The target is a phage gp6-like head-tail connector protein from Lachnospiraceae.

Target sequence: MTAYVEYEFYANDYLNGKQNVIDEKDFSYWAFMASAEIARNTFNRIDTAAIPDEARYCCCEIAEKLCAFEKMKDDSGRILQSYGNDGETGTYMAGDMTENAVNNSIHKIIRKWLGNTGLLYCGV

Starting nanobody, numbered sequentially along the chain: QVQLQESGGGLVQPGGSLRLSCAASGSSSKILVMGWYRQAPGKQREQVATINLLLLTYYADSVKGRFTISRDNAKNTVYLQMNSLKPEDTAVYYCNAQVMISPKEVEDSWGQGTQVTVSS

Predicted starting complex, target first:
Amino acid sequence: MTAYVEYEFYANDYLNGKQNVIDEKDFSYWAFMASAEIARNTFNRIDTAAIPDEARYCCCEIAEKLCAFEKMKDDSGRILQSYGNDGETGTYMAGDMTENAVNNSIHKIIRKWLGNTGLLYCGV
Amino acid sequence: QVQLQESGGGLVQPGGSLRLSCAASGSSSKILVMGWYRQAPGKQREQVATINLLLLTYYADSVKGRFTISRDNAKNTVYLQMNSLKPEDTAVYYCNAQVMISPKEVEDSWGQGTQVTVSS
């Protein structure tokens, strides 16, 4: 399969003047990672010859979420406690808390962009 | 070319457990997602569980809470721990890998399958 979005759309249409999270050289990797998440949740219904704009925006947002999640890990795979911590103390964050939070964010992003498209329908 | 070798299937009583393994070998291509699919006789192949390079997991509703997927990225190996097995879990289980073969293309690689039978 091909990724749902290319760097040009990310840089020009998605960012719209915002600072990039993903460098150009890394974008295809994160776009594929995001596309895999979308394809599973849409039951492979998205035709790569006619990708809806909602799926392209969704792919960009998930790609940025995944990239940011990887950057939060230290060299041993632990989540760095001191960054983004507004008064949280005492306990090192458990991996399931950050991983579950990322999964929940991905599902929310998918529902946000694709919830009105019919692509998420799970037929009986 | 990535090749997948499954192991761990078999016959088990209802309520029992099995652990499936799938080792990937071959090309140095990045394996973005590994997972397990199953196909019962006369039915379509369905997704059971997947895990990506960041160890983020997904489960079919029918197996959630009973099956656990895990991945060893250093060995390119995925595992499926199947607990509280039911007769409806009876199927051929296929390992799948989504392999980045170029900056513009990801391909699926499939194992040959391993039979899981849950029967009294």

Nothing was measured at the bench; all structures and effects on binding are a model's predictions.

The first candidate put arginine in place of the binder's Leu56, a CDR2 residue that lay against the target's Phe69, Glu99, Val102 and Asn103. This was predicted to impair binding severely, and no reliable binding mode emerged. Despite the nearby glutamate, a long, charged side chain probably suited this partly hydrophobic patch poorly.

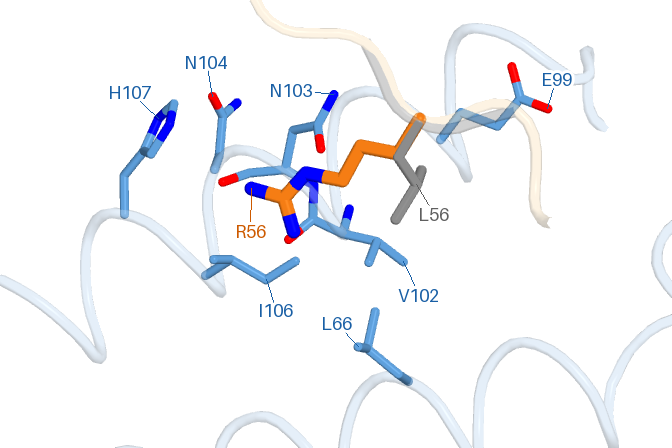
Arginine in place of Leu56, overlaid on the parent's pose near target Glu99, Val102 and Asn103, with the old side chain gray, the new one orange and target residues blue. Dashes in these pictures mark polar contacts in a single prediction; the description keeps to bonds found in a majority of the models.

Tryptophan was next tried in place of Thr50, a CDR2 residue that only grazed the target's Arg40. The candidate was predicted to bind far more weakly and could not be placed with confidence. There may have been too little room for an indole ring.

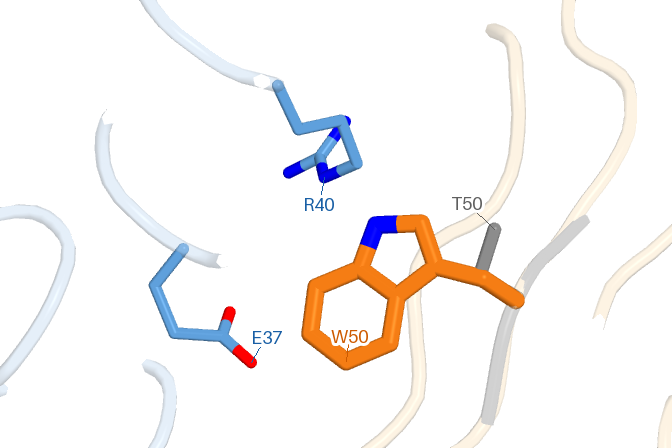
Tryptophan in place of Thr50, overlaid on the parent's pose beside target Glu37 and Arg40.

Leu53, also in CDR2, rested on the target's Tyr29. Phenylalanine in its place was predicted to impair binding greatly. The geometry of the complex became uncertain, suggesting that hydrophobicity alone was not enough here.

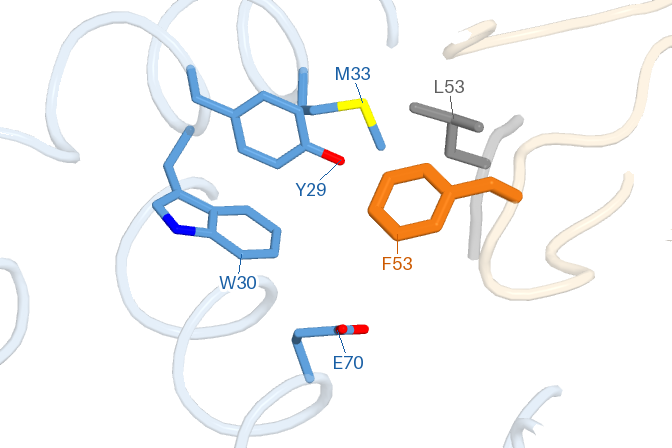
Phenylalanine in place of Leu53, with target Tyr29, Trp30, Met33 and Glu70.

In CDR3, tryptophan took the place of Lys104, which brushed the target's Met1, Thr2 and Phe32. The model predicted weaker binding and offered no dependable pose. The lysine's marginal contacts did not explain the loss.

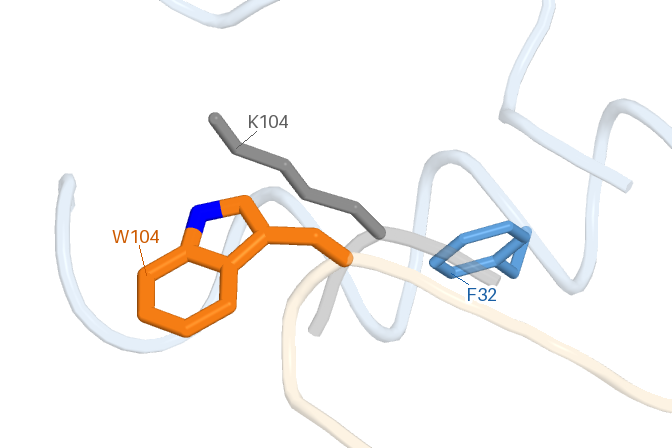
Tryptophan in place of Lys104, near target Phe32.

Ser102 of CDR3 had no lasting contact with the target. With proline in its place, the nanobody was predicted to bind much more weakly, and its position was unresolved. Proline restricts the backbone and removes an amide hydrogen, so it may have distorted the loop.

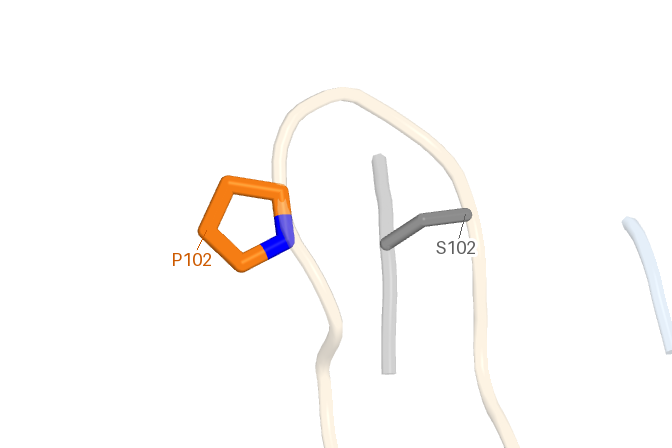
Proline in place of Ser102, with no target residue close enough to be drawn.

Another candidate carried aspartate in place of Tyr58, whose ring lay against the target's Arg40 from CDR2. The substitution was predicted to impair binding heavily, leaving no trustworthy complex. A salt bridge was conceivable, but losing nonpolar surface and stripping water from a carboxylate probably cost more than it could return.

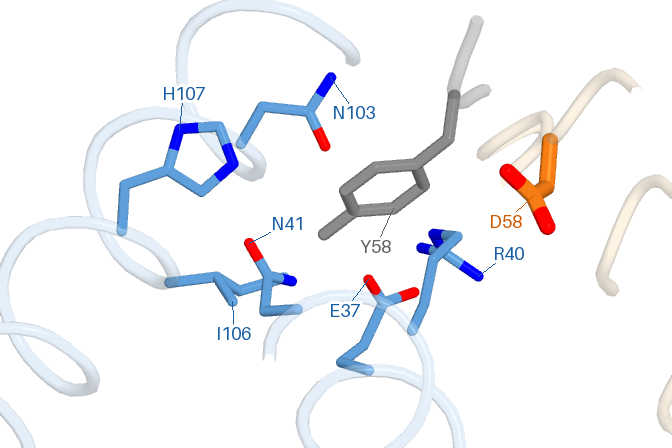
Aspartate in place of Tyr58, with target Glu37, Arg40, Asn41 and His107.

Alanine was placed at Met100, a CDR3 residue nestled against the target's Tyr29 and Phe32. Much weaker binding was predicted, with no settled arrangement of the two chains. Methionine fits flexibly against aromatic rings, which a methyl group presumably could not reach.

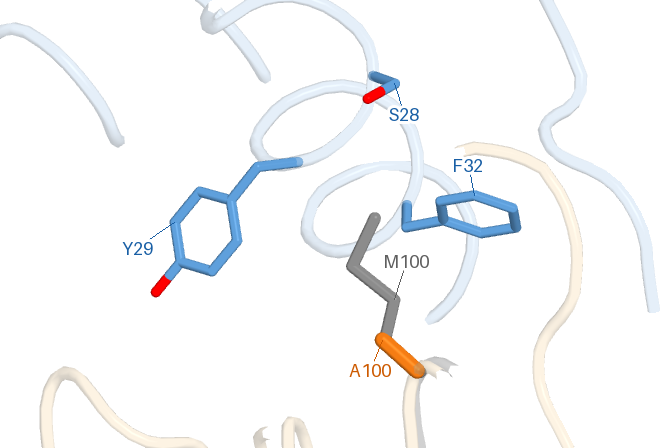
Alanine in place of Met100, overlaid on the parent's pose by target Ser28, Tyr29 and Phe32.

Tyrosine then went in place of Leu53, the CDR2 neighbor of the target's Tyr29. This candidate was predicted to bind far more weakly and lacked a credible pose. Together with the phenylalanine result, this suggested that the site preferred a branched aliphatic shape to a ring.

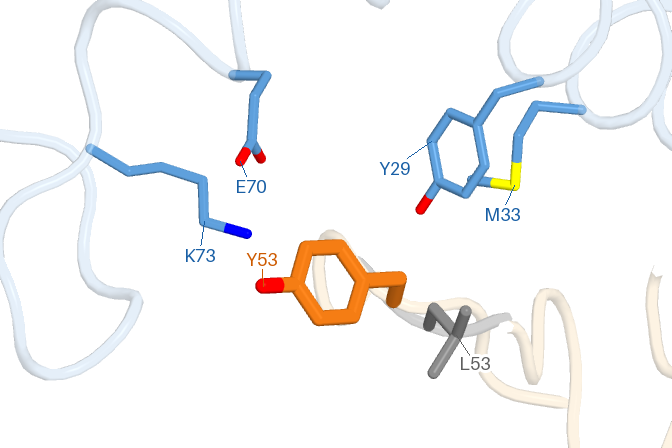
Tyrosine in place of Leu53, with target Tyr29, Met33, Glu70 and Lys73.

Glutamate was tried in place of Pro103, a CDR3 residue in faint contact with the target's Ser28 and Phe32. It was predicted to improve binding, and this candidate became the parent. The glutamate's own contacts stayed faint, but the binder's Leu32 now met the target's Phe32, and its Met100 reached the target's Ser28. Removing the proline may have let the loops settle closer to this helix.

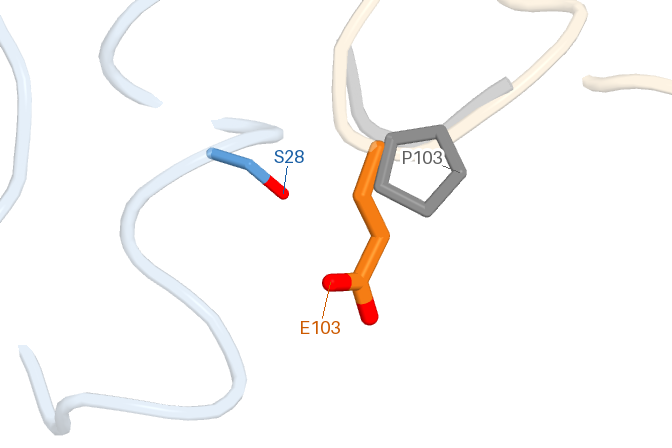
Glutamate in place of Pro103, beside target Ser28.

On the new parent, proline took the place of Lys104, the CDR3 residue that had skimmed the target's Met1, Thr2 and Phe32. The model predicted it would impair binding sharply and found no convincing complex. Since tryptophan had also fared poorly, the loop may have needed a flexible, polar residue here.

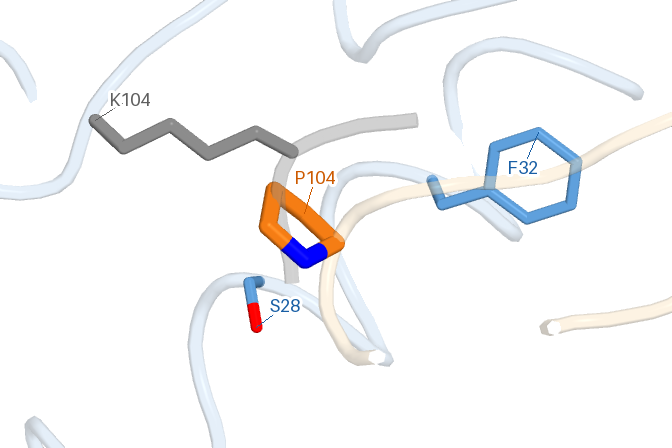
Proline in place of Lys104, near target Ser28 and Phe32.

The binder's Leu32, in CDR1, sat among the target's Tyr29, Phe32 and Met33. Tyrosine in its place gave a candidate predicted to bind much more weakly. Its placement was uncertain, perhaps because the larger ring crowded a space that leucine already filled.

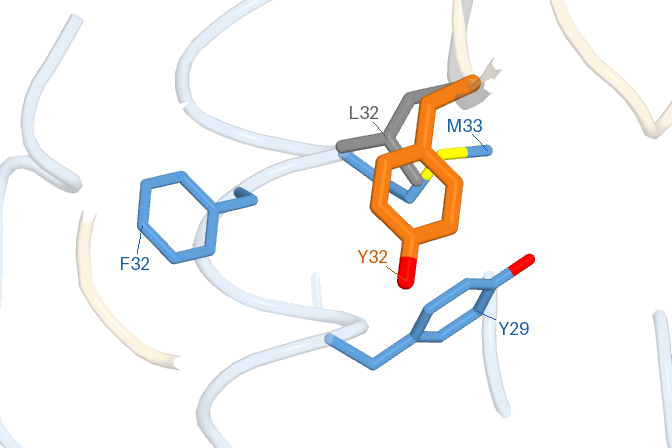
Tyrosine in place of binder Leu32, with target Tyr29, Phe32 and Met33.

Isoleucine was put in place of Val106, a CDR3 residue that leaned on the target's Phe32 and shared a backbone-to-backbone hydrogen bond with its Met1. The substitution was predicted to impair binding. Both interactions survived, so the contacts left the decline unexplained.

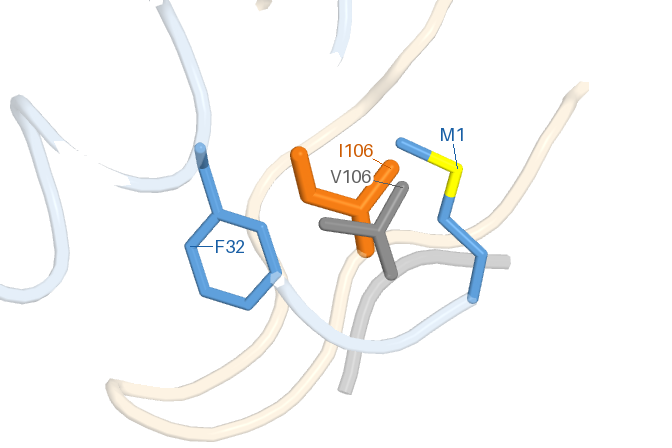
Isoleucine in place of Val106, with target Met1 and Phe32.

Leucine was tried in place of Tyr58, the CDR2 ring beside the target's Arg40. The candidate was predicted to bind far more tightly and became the parent, retaining Glu103. Leu58 lay against both Arg40 and Asn41 of the target. Elsewhere, the backbones of the binder's Thr50 and Leu56 gained hydrogen bonds to Arg40, and that of its Glu103 gained one to the target's Ser28. A smaller side chain that remained nonpolar probably allowed the binder to seat more closely.

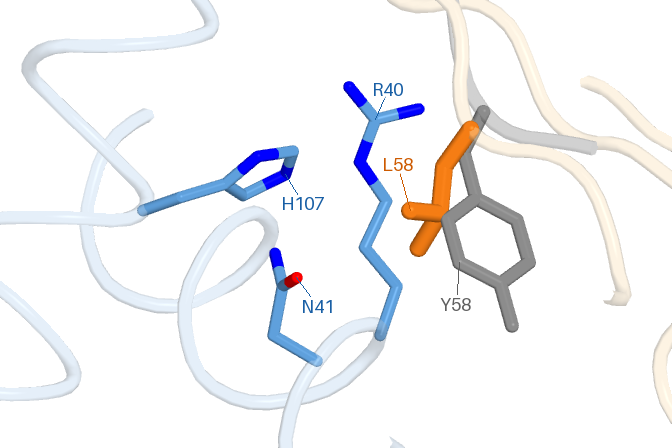
Leucine in place of Tyr58, with target Arg40, Asn41 and His107.

Asn52 of CDR2 touched the target's Met33 and hydrogen-bonded to its Glu37. With serine in its place, weaker binding was predicted. The hydrogen bond vanished, leaving only glancing contact with the target's Met33, Glu37 and Arg40. Serine was apparently too short to do the amide's work.

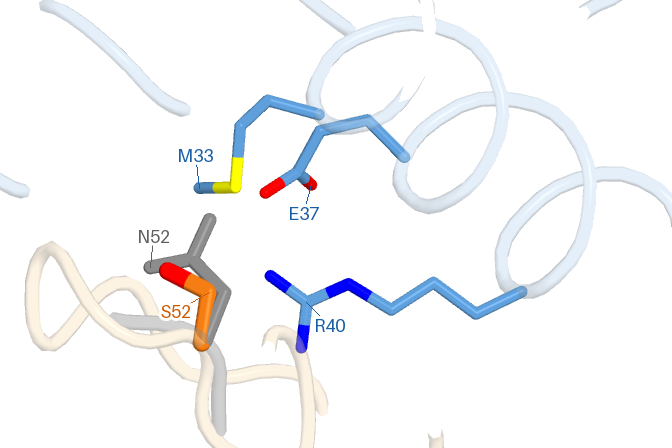
Serine in place of Asn52, with target Met33, Glu37 and Arg40.

Proline went in place of Thr57, a CDR2 residue whose backbone hydrogen-bonded to the target's Asn103. This was predicted to improve binding, and it joined Glu103 and Leu58 in the parent. The bond persisted, presumably through the carbonyl, since proline has no amide hydrogen. No contact was added, so the ring may have helped by holding the backbone in its bound shape.

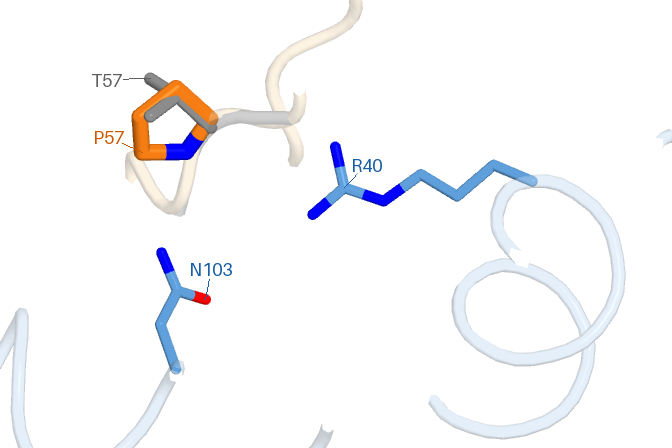
Proline in place of Thr57, with target Arg40 and Asn103.

Glutamine was then placed at Leu58, which lay against the target's Arg40 and Asn41 from CDR2. The nanobody was predicted to bind much more weakly, and the parent stood. Glutamine stayed against Arg40 and formed hydrogen bonds to both residues, but these apparently did not repay the cost of drawing a polar group out of water. As with aspartate, the site seemed to prefer a nonpolar partner.

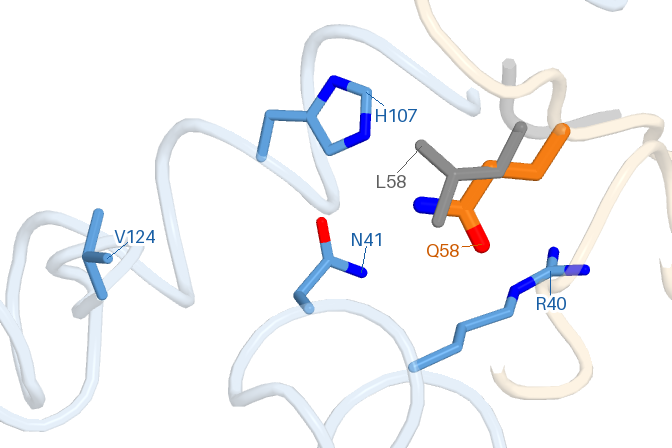
Glutamine in place of Leu58, with target Arg40, Asn41, His107 and Val124.

The best design thus carried proline in place of Thr57, leucine in place of Tyr58 and glutamate in place of Pro103. It was predicted to bind far more tightly than the starting nanobody, with a confidently modelled interface.

Final sequence: QVQLQESGGGLVQPGGSLRLSCAASGSSSKILVMGWYRQAPGKQREQVATINLLLLPLYADSVKGRFTISRDNAKNTVYLQMNSLKPEDTAVYYCNAQVMISEKEVEDSWGQGTQVTVSS

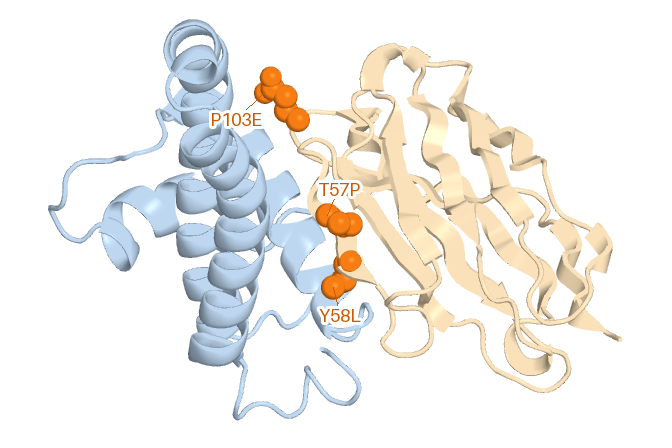
The final complex, with the target pale blue, the binder pale orange and the side chains that differ from the start as orange spheres.

Against this target, the predictions favor aliphatic side chains of moderate size along the helical face bearing Tyr29, Phe32 and Met33, supplied by the binder's Leu32, Leu53, Met100 and Val106. The binder's Leu54, never varied, and Leu56 extend that nonpolar surface to the target's Phe69. At the target's Arg40 and Asn41, the predictions favor leucine at binder position 58, with hydrogen bonds to Arg40 coming from the binder's Gln47, Thr50 and Leu56 backbone. They also favor the binder's Asn52 for reaching the target's Glu37, proline at 57, and glutamate over proline at 103.

The predictions weigh against aromatic rings at binder positions 32, 50, 53 and 104, arginine at 56, and aspartate or glutamine at 58. They likewise disfavor shorter side chains at 52 and 100, isoleucine at 106, and proline at 102 or 104.